# Swapping side chains on a minibinder for a DinB family protein

The target was a DinB family protein: MPATLFRTLFEHKAWANQDLLTQLITHQQPDHAKSWRLATRLMNHLNIVDQIFIAHLTGKTHSFTATNTPETPDLLELQSRTMQTDQQLISLVSTQPATFFEQRIEFVFTDGKHGSMTAAEILMHLITHGSYHRGQIGRVIYDSNAKISPDILTGFLHRNRELN

The starting minibinder was: GIDFKNMSPEQFKQFMKEYKAENSGMSEDKLFAEMERFAQQWFSLNGTENFDSDDEDLQYFALIAFE

All structures and binding changes here were computed by a structure prediction model, and none were measured.

## Trial 1: I64->R/E67->R

Binder I64 lay against target H45, while the terminal E67 nestled among target I52, F53, F109 and T110, hydrogen bonding to the last. Turning both into arginine was predicted to impair binding severely. The model could no longer place the binder reliably, perhaps because long, charged side chains fit poorly there. The starting design remained the reference, the best so far.

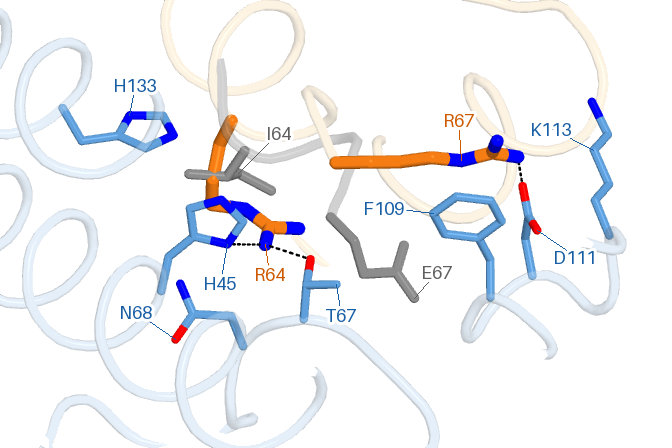
I64->R/E67->R near target H45, T67 and F109, with old side chains gray, new ones orange and target residues blue. The close-ups each come from a single predicted structure, whose polar contacts are dashed; some don't hold up in repeat predictions, and the text doesn't count them.

## Trial 2: E36->F/S44->A/E67->T

Binder E36 formed a salt bridge with target R41, S44 hydrogen bonded to target D111 and K113, and E67 to target T110. These swaps were expected to hurt badly. No trustworthy complex emerged, and disturbing several polar links at once may have been too much.

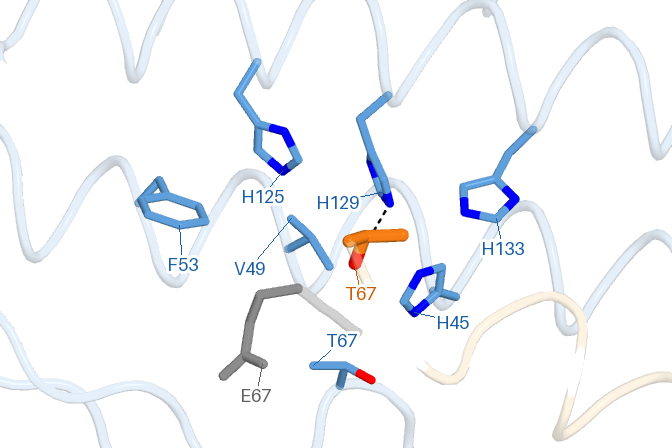
E67->T near target H45, F53 and H125.

## Trial 3: E28->Q/E36->M

Both glutamates paired with target arginines, E28 with R37 and E36 with R41. Neutral replacements were predicted to impair binding. The binder shifted, with Q28 meeting target P70 and M36 only grazing target T67. The lost salt bridges were a plausible cause, and the reference stood.

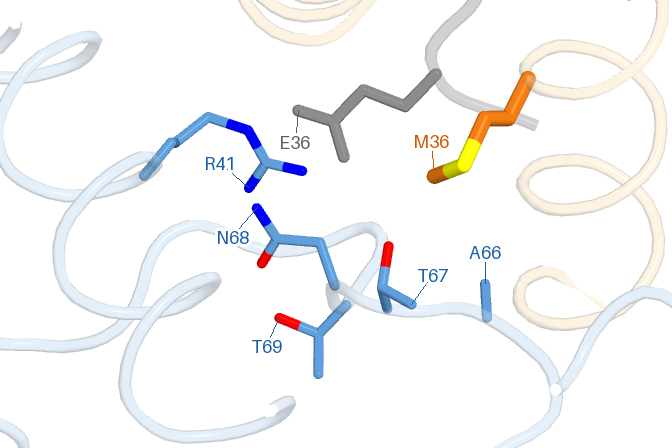
E36->M beside target R41, T67 and N68.

## Trial 4: E28->K/Y60->L/E67->Q

Besides E28's salt bridge to target R37 and E67's contacts around target T110, this trial involved binder Y60, which rested on target L38, R41 and L42 and hydrogen bonded to R41. The combination was predicted to improve binding, and all three swaps entered the reference.

The binder settled differently. K28 touched target P70 and paired with E71, while binder F32 left target L38 for the loop at A66 to P70. L60 kept the tyrosine's packing partners, and Q67 moved against target T67. The new charge pair may have favored this arrangement, but no swap was tested alone.

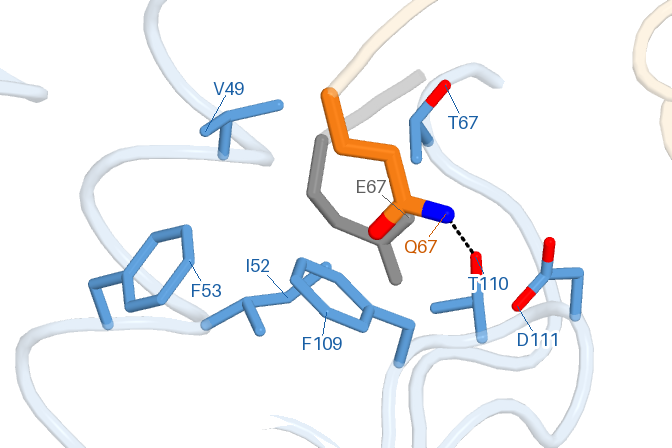
E67->Q near target F53, T67 and T110.

## Trial 5: D29->P/F66->M

Binder D29 now sat near the like-charged target E71, and F66 brushed target H129, Y132 and H133. Predicted binding held steady with these swaps, and they were not kept. P29 removed the charge and M66 leaned on target Y132, suggesting that neither gain mattered much.

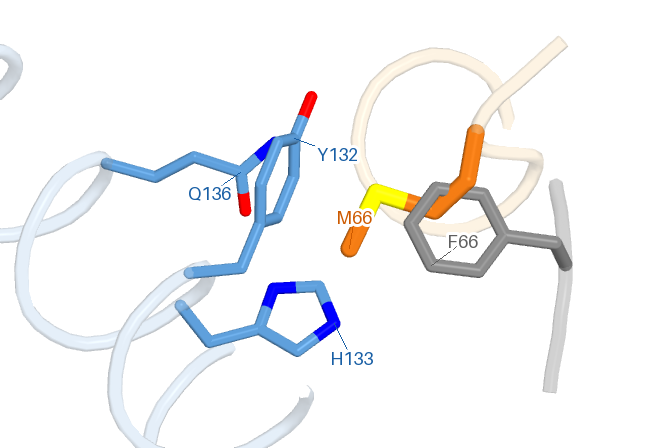
F66->M near target Y132, H133 and Q136, with the old binder laid onto the new pose.

## Trial 6: A33->V/E56->S

Binder A33 touched target T65, and E56 made a salt bridge with target R37. This pair was expected to hurt considerably. V33 still met T65, and S56 offered R37 only a hydrogen bond. Binder D57 switched from target R41 to R37, and binder E36 lost its packing against target T67. Extra bulk at 33 or the missing charge at 56 could have unsettled the fit.

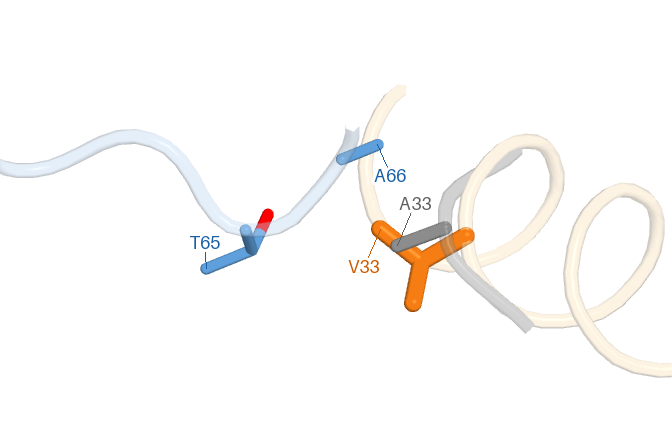
A33->V beside target T65 and A66.

## Trial 7: A33->Q/E56->D

The same contacts, A33 with target T65 and E56 with target R37, were varied again. The model predicted a steep loss of binding. Yet Q33 still touched T65, and D56 paired with both K34 and R37 of the target, although binder R37 slipped off target D111. The contacts explained little, but both trials that enlarged A33 fared poorly, hinting at limited room.

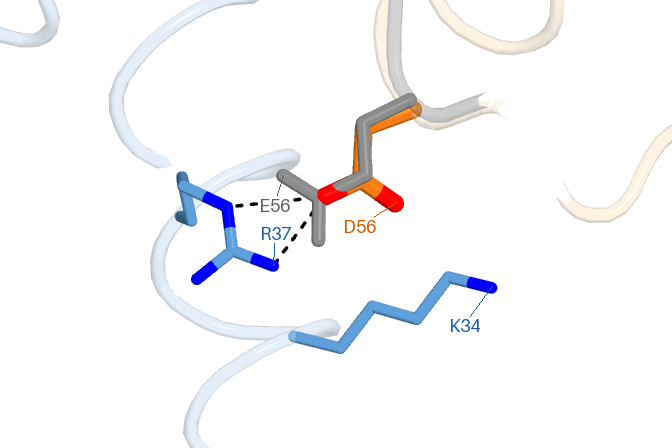
E56->D with target K34 and R37.

## Trial 8: F32->Q/I64->F

Binder F32 lay across target A66, N68, T69 and P70, and I64 sat against target H45 and H133. The swaps were predicted to impair binding drastically, leaving the binder's position uncertain. Glutamine may have lacked the flat surface the loop needed, or phenylalanine may have crowded the histidines.

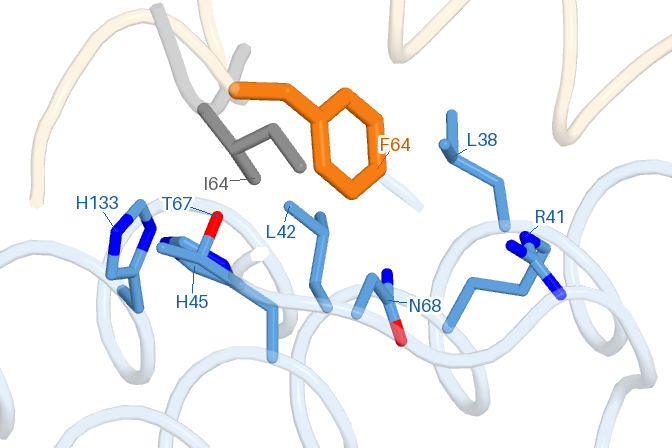
I64->F near target H45, T67 and H133.

## Trial 9: K28->V/L60->S/L63->V

Binder K28 paired with target E71, while L60 and L63 both covered target L38 and L42. Shrinking all three was expected to do great harm. The model found no dependable docking arrangement, probably because a salt bridge and much hydrophobic surface were removed together.

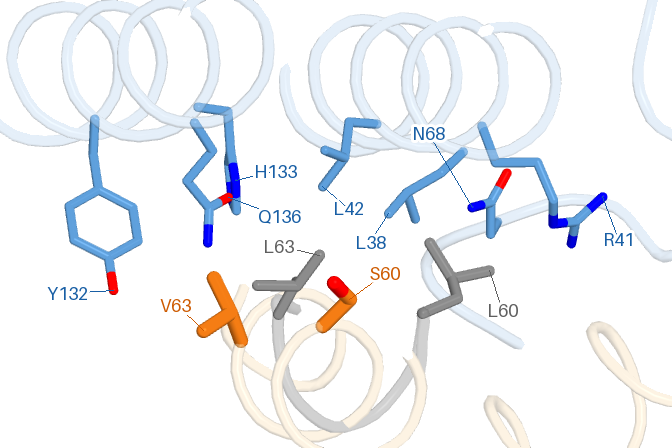
L60->S/L63->V near target L38, L42 and Q136.

## Trial 10: E56->D/L60->Y

Binder E56 paired with target R37, and L60 rested on target L38, R41 and L42. These swaps made no real difference to predicted binding, so the reference stayed.

D56 also reached target K34, and Y60 added hydrogen bonds to target H45 and N68, but binder D57 lost its bridge to target R41. Position 60 seemed to accept either large side chain. Since aspartate at 56 was tolerated here, A33->Q became the likelier culprit in trial 7.

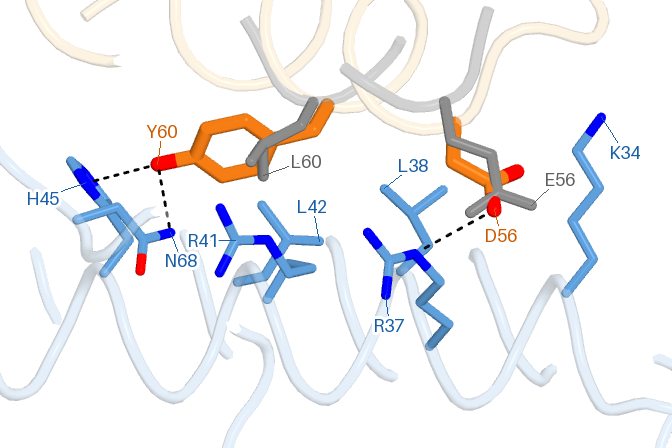
E56->D/L60->Y among target K34, R37, R41, H45 and N68.

## Trial 11: E36->Q/R37->Q/D57->P

Binder E36 hydrogen bonded to the backbone and side chain of target T67, binder R37 touched target D111, and D57 paired with target R41. Together the swaps were predicted to impair binding. Q36 kept the hydrogen bonds and Q37 still met D111, but P57 made no lasting contact. The lost charges or proline's strain on the third helix might have been responsible.

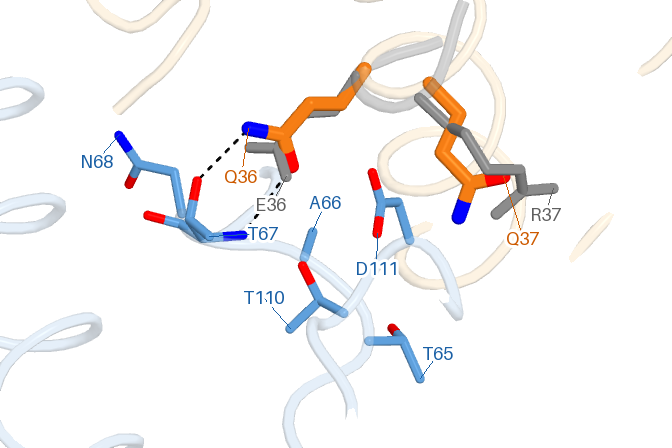
E36->Q/R37->Q near target A66, T67 and D111.

## Trial 12: D29->R/E36->D

Binder D29 was close to target E71, and E36 held target A66 and T67. The expectation was that this pair would hurt. R29 formed no salt bridge, D36 lost the hydrogen bonds to T67, and binder R37 left target D111. Aspartate carries glutamate's charge but is one carbon shorter, so reach probably mattered at 36.

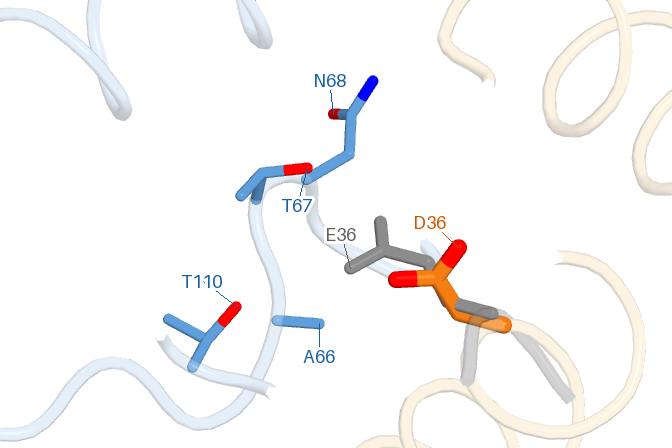
E36->D beside target A66 and T67.

## Trial 13: D57->G/L63->M

Binder D57 bridged to target R41, and L63 contacted target L38, L42 and Q136. Predicted binding was essentially unchanged, and neither swap was adopted. M63 preserved leucine's contacts, as a long hydrophobic side chain might. G57 gave up the salt bridge, suggesting it was dispensable, though binder E56 did gain contact with target K34.

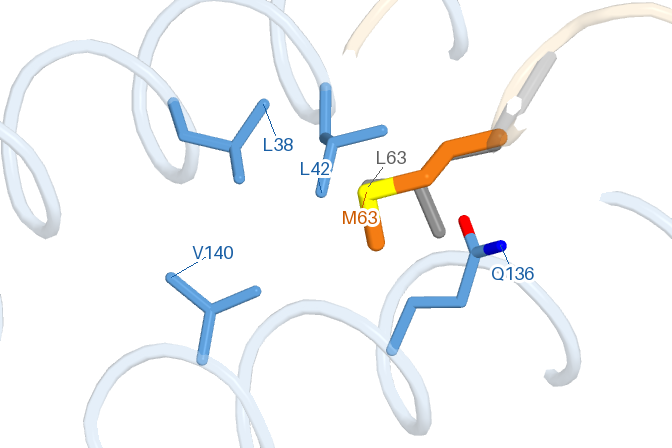
L63->M among target L38, L42 and Q136.

## Trial 14: F32->Y/E36->F/E56->D

Binder F32 and E36 both held the target loop around A66, while E56 paired with target R37. The three swaps were predicted to impair binding sharply.

Y32 kept its loop contacts and added a hydrogen bond to target R41, and D56 again reached target K34. F36, however, lost target T67, and the binder's links to target D111 and, through D57, to R41 also went. Phenylalanine cannot hydrogen bond through its side chain, which made 36 the leading suspect.

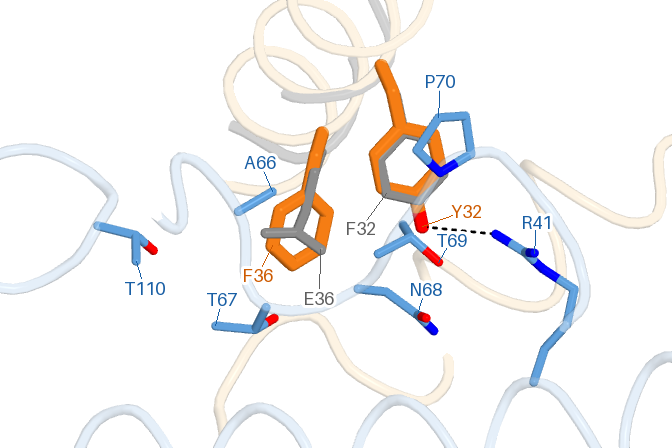
F32->Y/E36->F near target R41, A66, T67 and P70.

## Trial 15: R37->P/Q67->Y

Binder R37 lay against target D111, and Q67 against target T67. This pair was expected to hurt substantially. P37 scarcely reached D111, and Y67 turned to target F109. Proline lacks the backbone hydrogen a helix needs, so it may have distorted the second helix just beside binder E36.

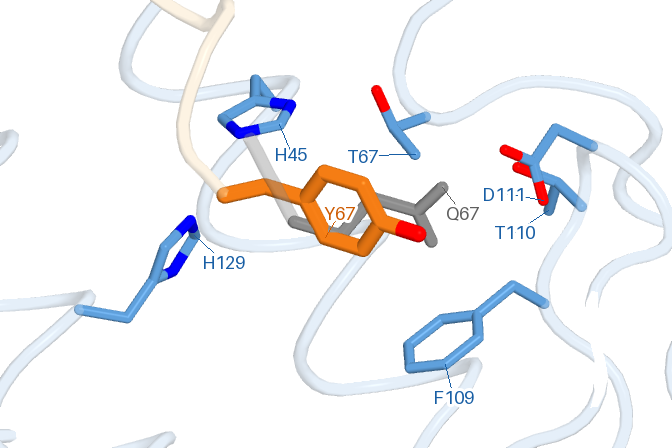
Q67->Y near target T67, F109 and T110.

## Trial 16: D29->N/F66->Y

Binder D29 faced the negative charge of target E71, and F66 lightly touched the target around Y132. The prediction showed no appreciable change in binding, and the reference was retained. N29 rested on target P70 and Y66 found no stable partner. As in trial 5, both positions appeared forgiving.

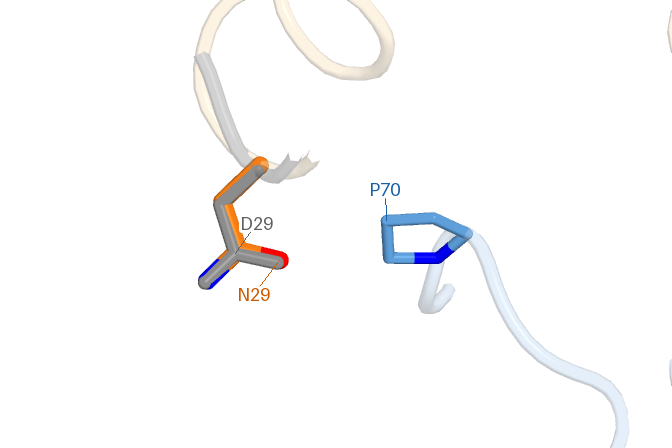
D29->N beside target P70.

## Trial 17: E34->R/Q40->R

Binder E34 had no consistent target contact, and Q40 only skimmed target D111. The arginines were predicted to improve binding, and both were kept. R40 hydrogen bonded to target T67, while R34 stayed clear of the target. The new bond was the most visible explanation, although added positive charge near target D111 could also have helped.

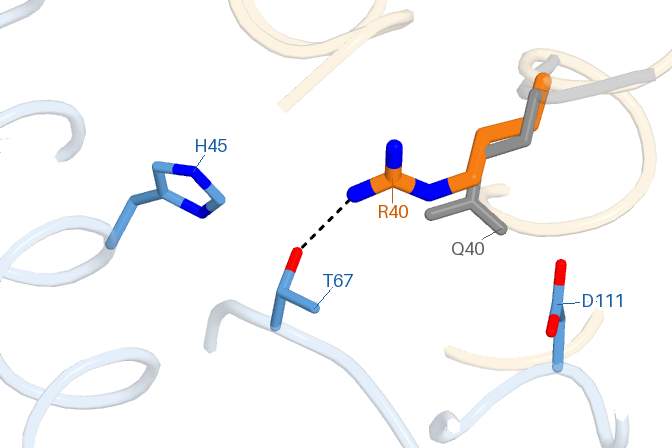
Q40->R near target H45, T67 and D111.

## What the predictions favor

The best design carried E28->K/E34->R/Q40->R/Y60->L/E67->Q. It had a confidently modelled interface and was predicted to bind far better than the start.

Its sequence was: GIDFKNMSPEQFKQFMKEYKAENSGMSKDKLFARMERFARQWFSLNGTENFDSDDEDLQLFALIAFQ

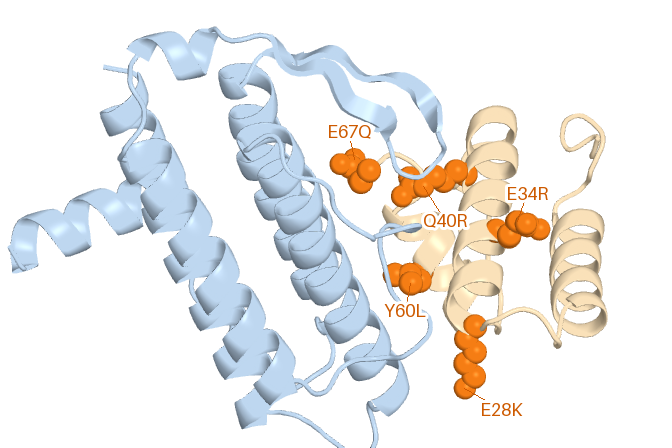
The final complex, with the target pale blue, the binder pale orange and side chains that differ from the start as orange spheres.

Every trial combined swaps, so preferences at single positions remain inferences. Against the target loop from T65 to E71, the predictions favor a binder helix with lysine at 28 for E71, an aromatic ring at 32 and a small alanine at 33. They also favor glutamate at 36 and arginine at 40 to hydrogen bond with target T67, and arginine at 37 against target D111.

On the binder's third helix, they favor an acid at 56 for target R37, leucine or tyrosine at 60 and leucine or methionine at 63 over target L38 and L42, and isoleucine at 64 against target H45 and H133. Binder positions 29 and 66 look permissive, and glycine was tolerated at 57.

The changes to avoid are those that accompanied predicted losses: enlarging binder residues 33 or 64, replacing the glutamate at 36, removing the ring at 32, shrinking 60 and 63 to serine and valine, and putting proline into the helices at 37 or 57.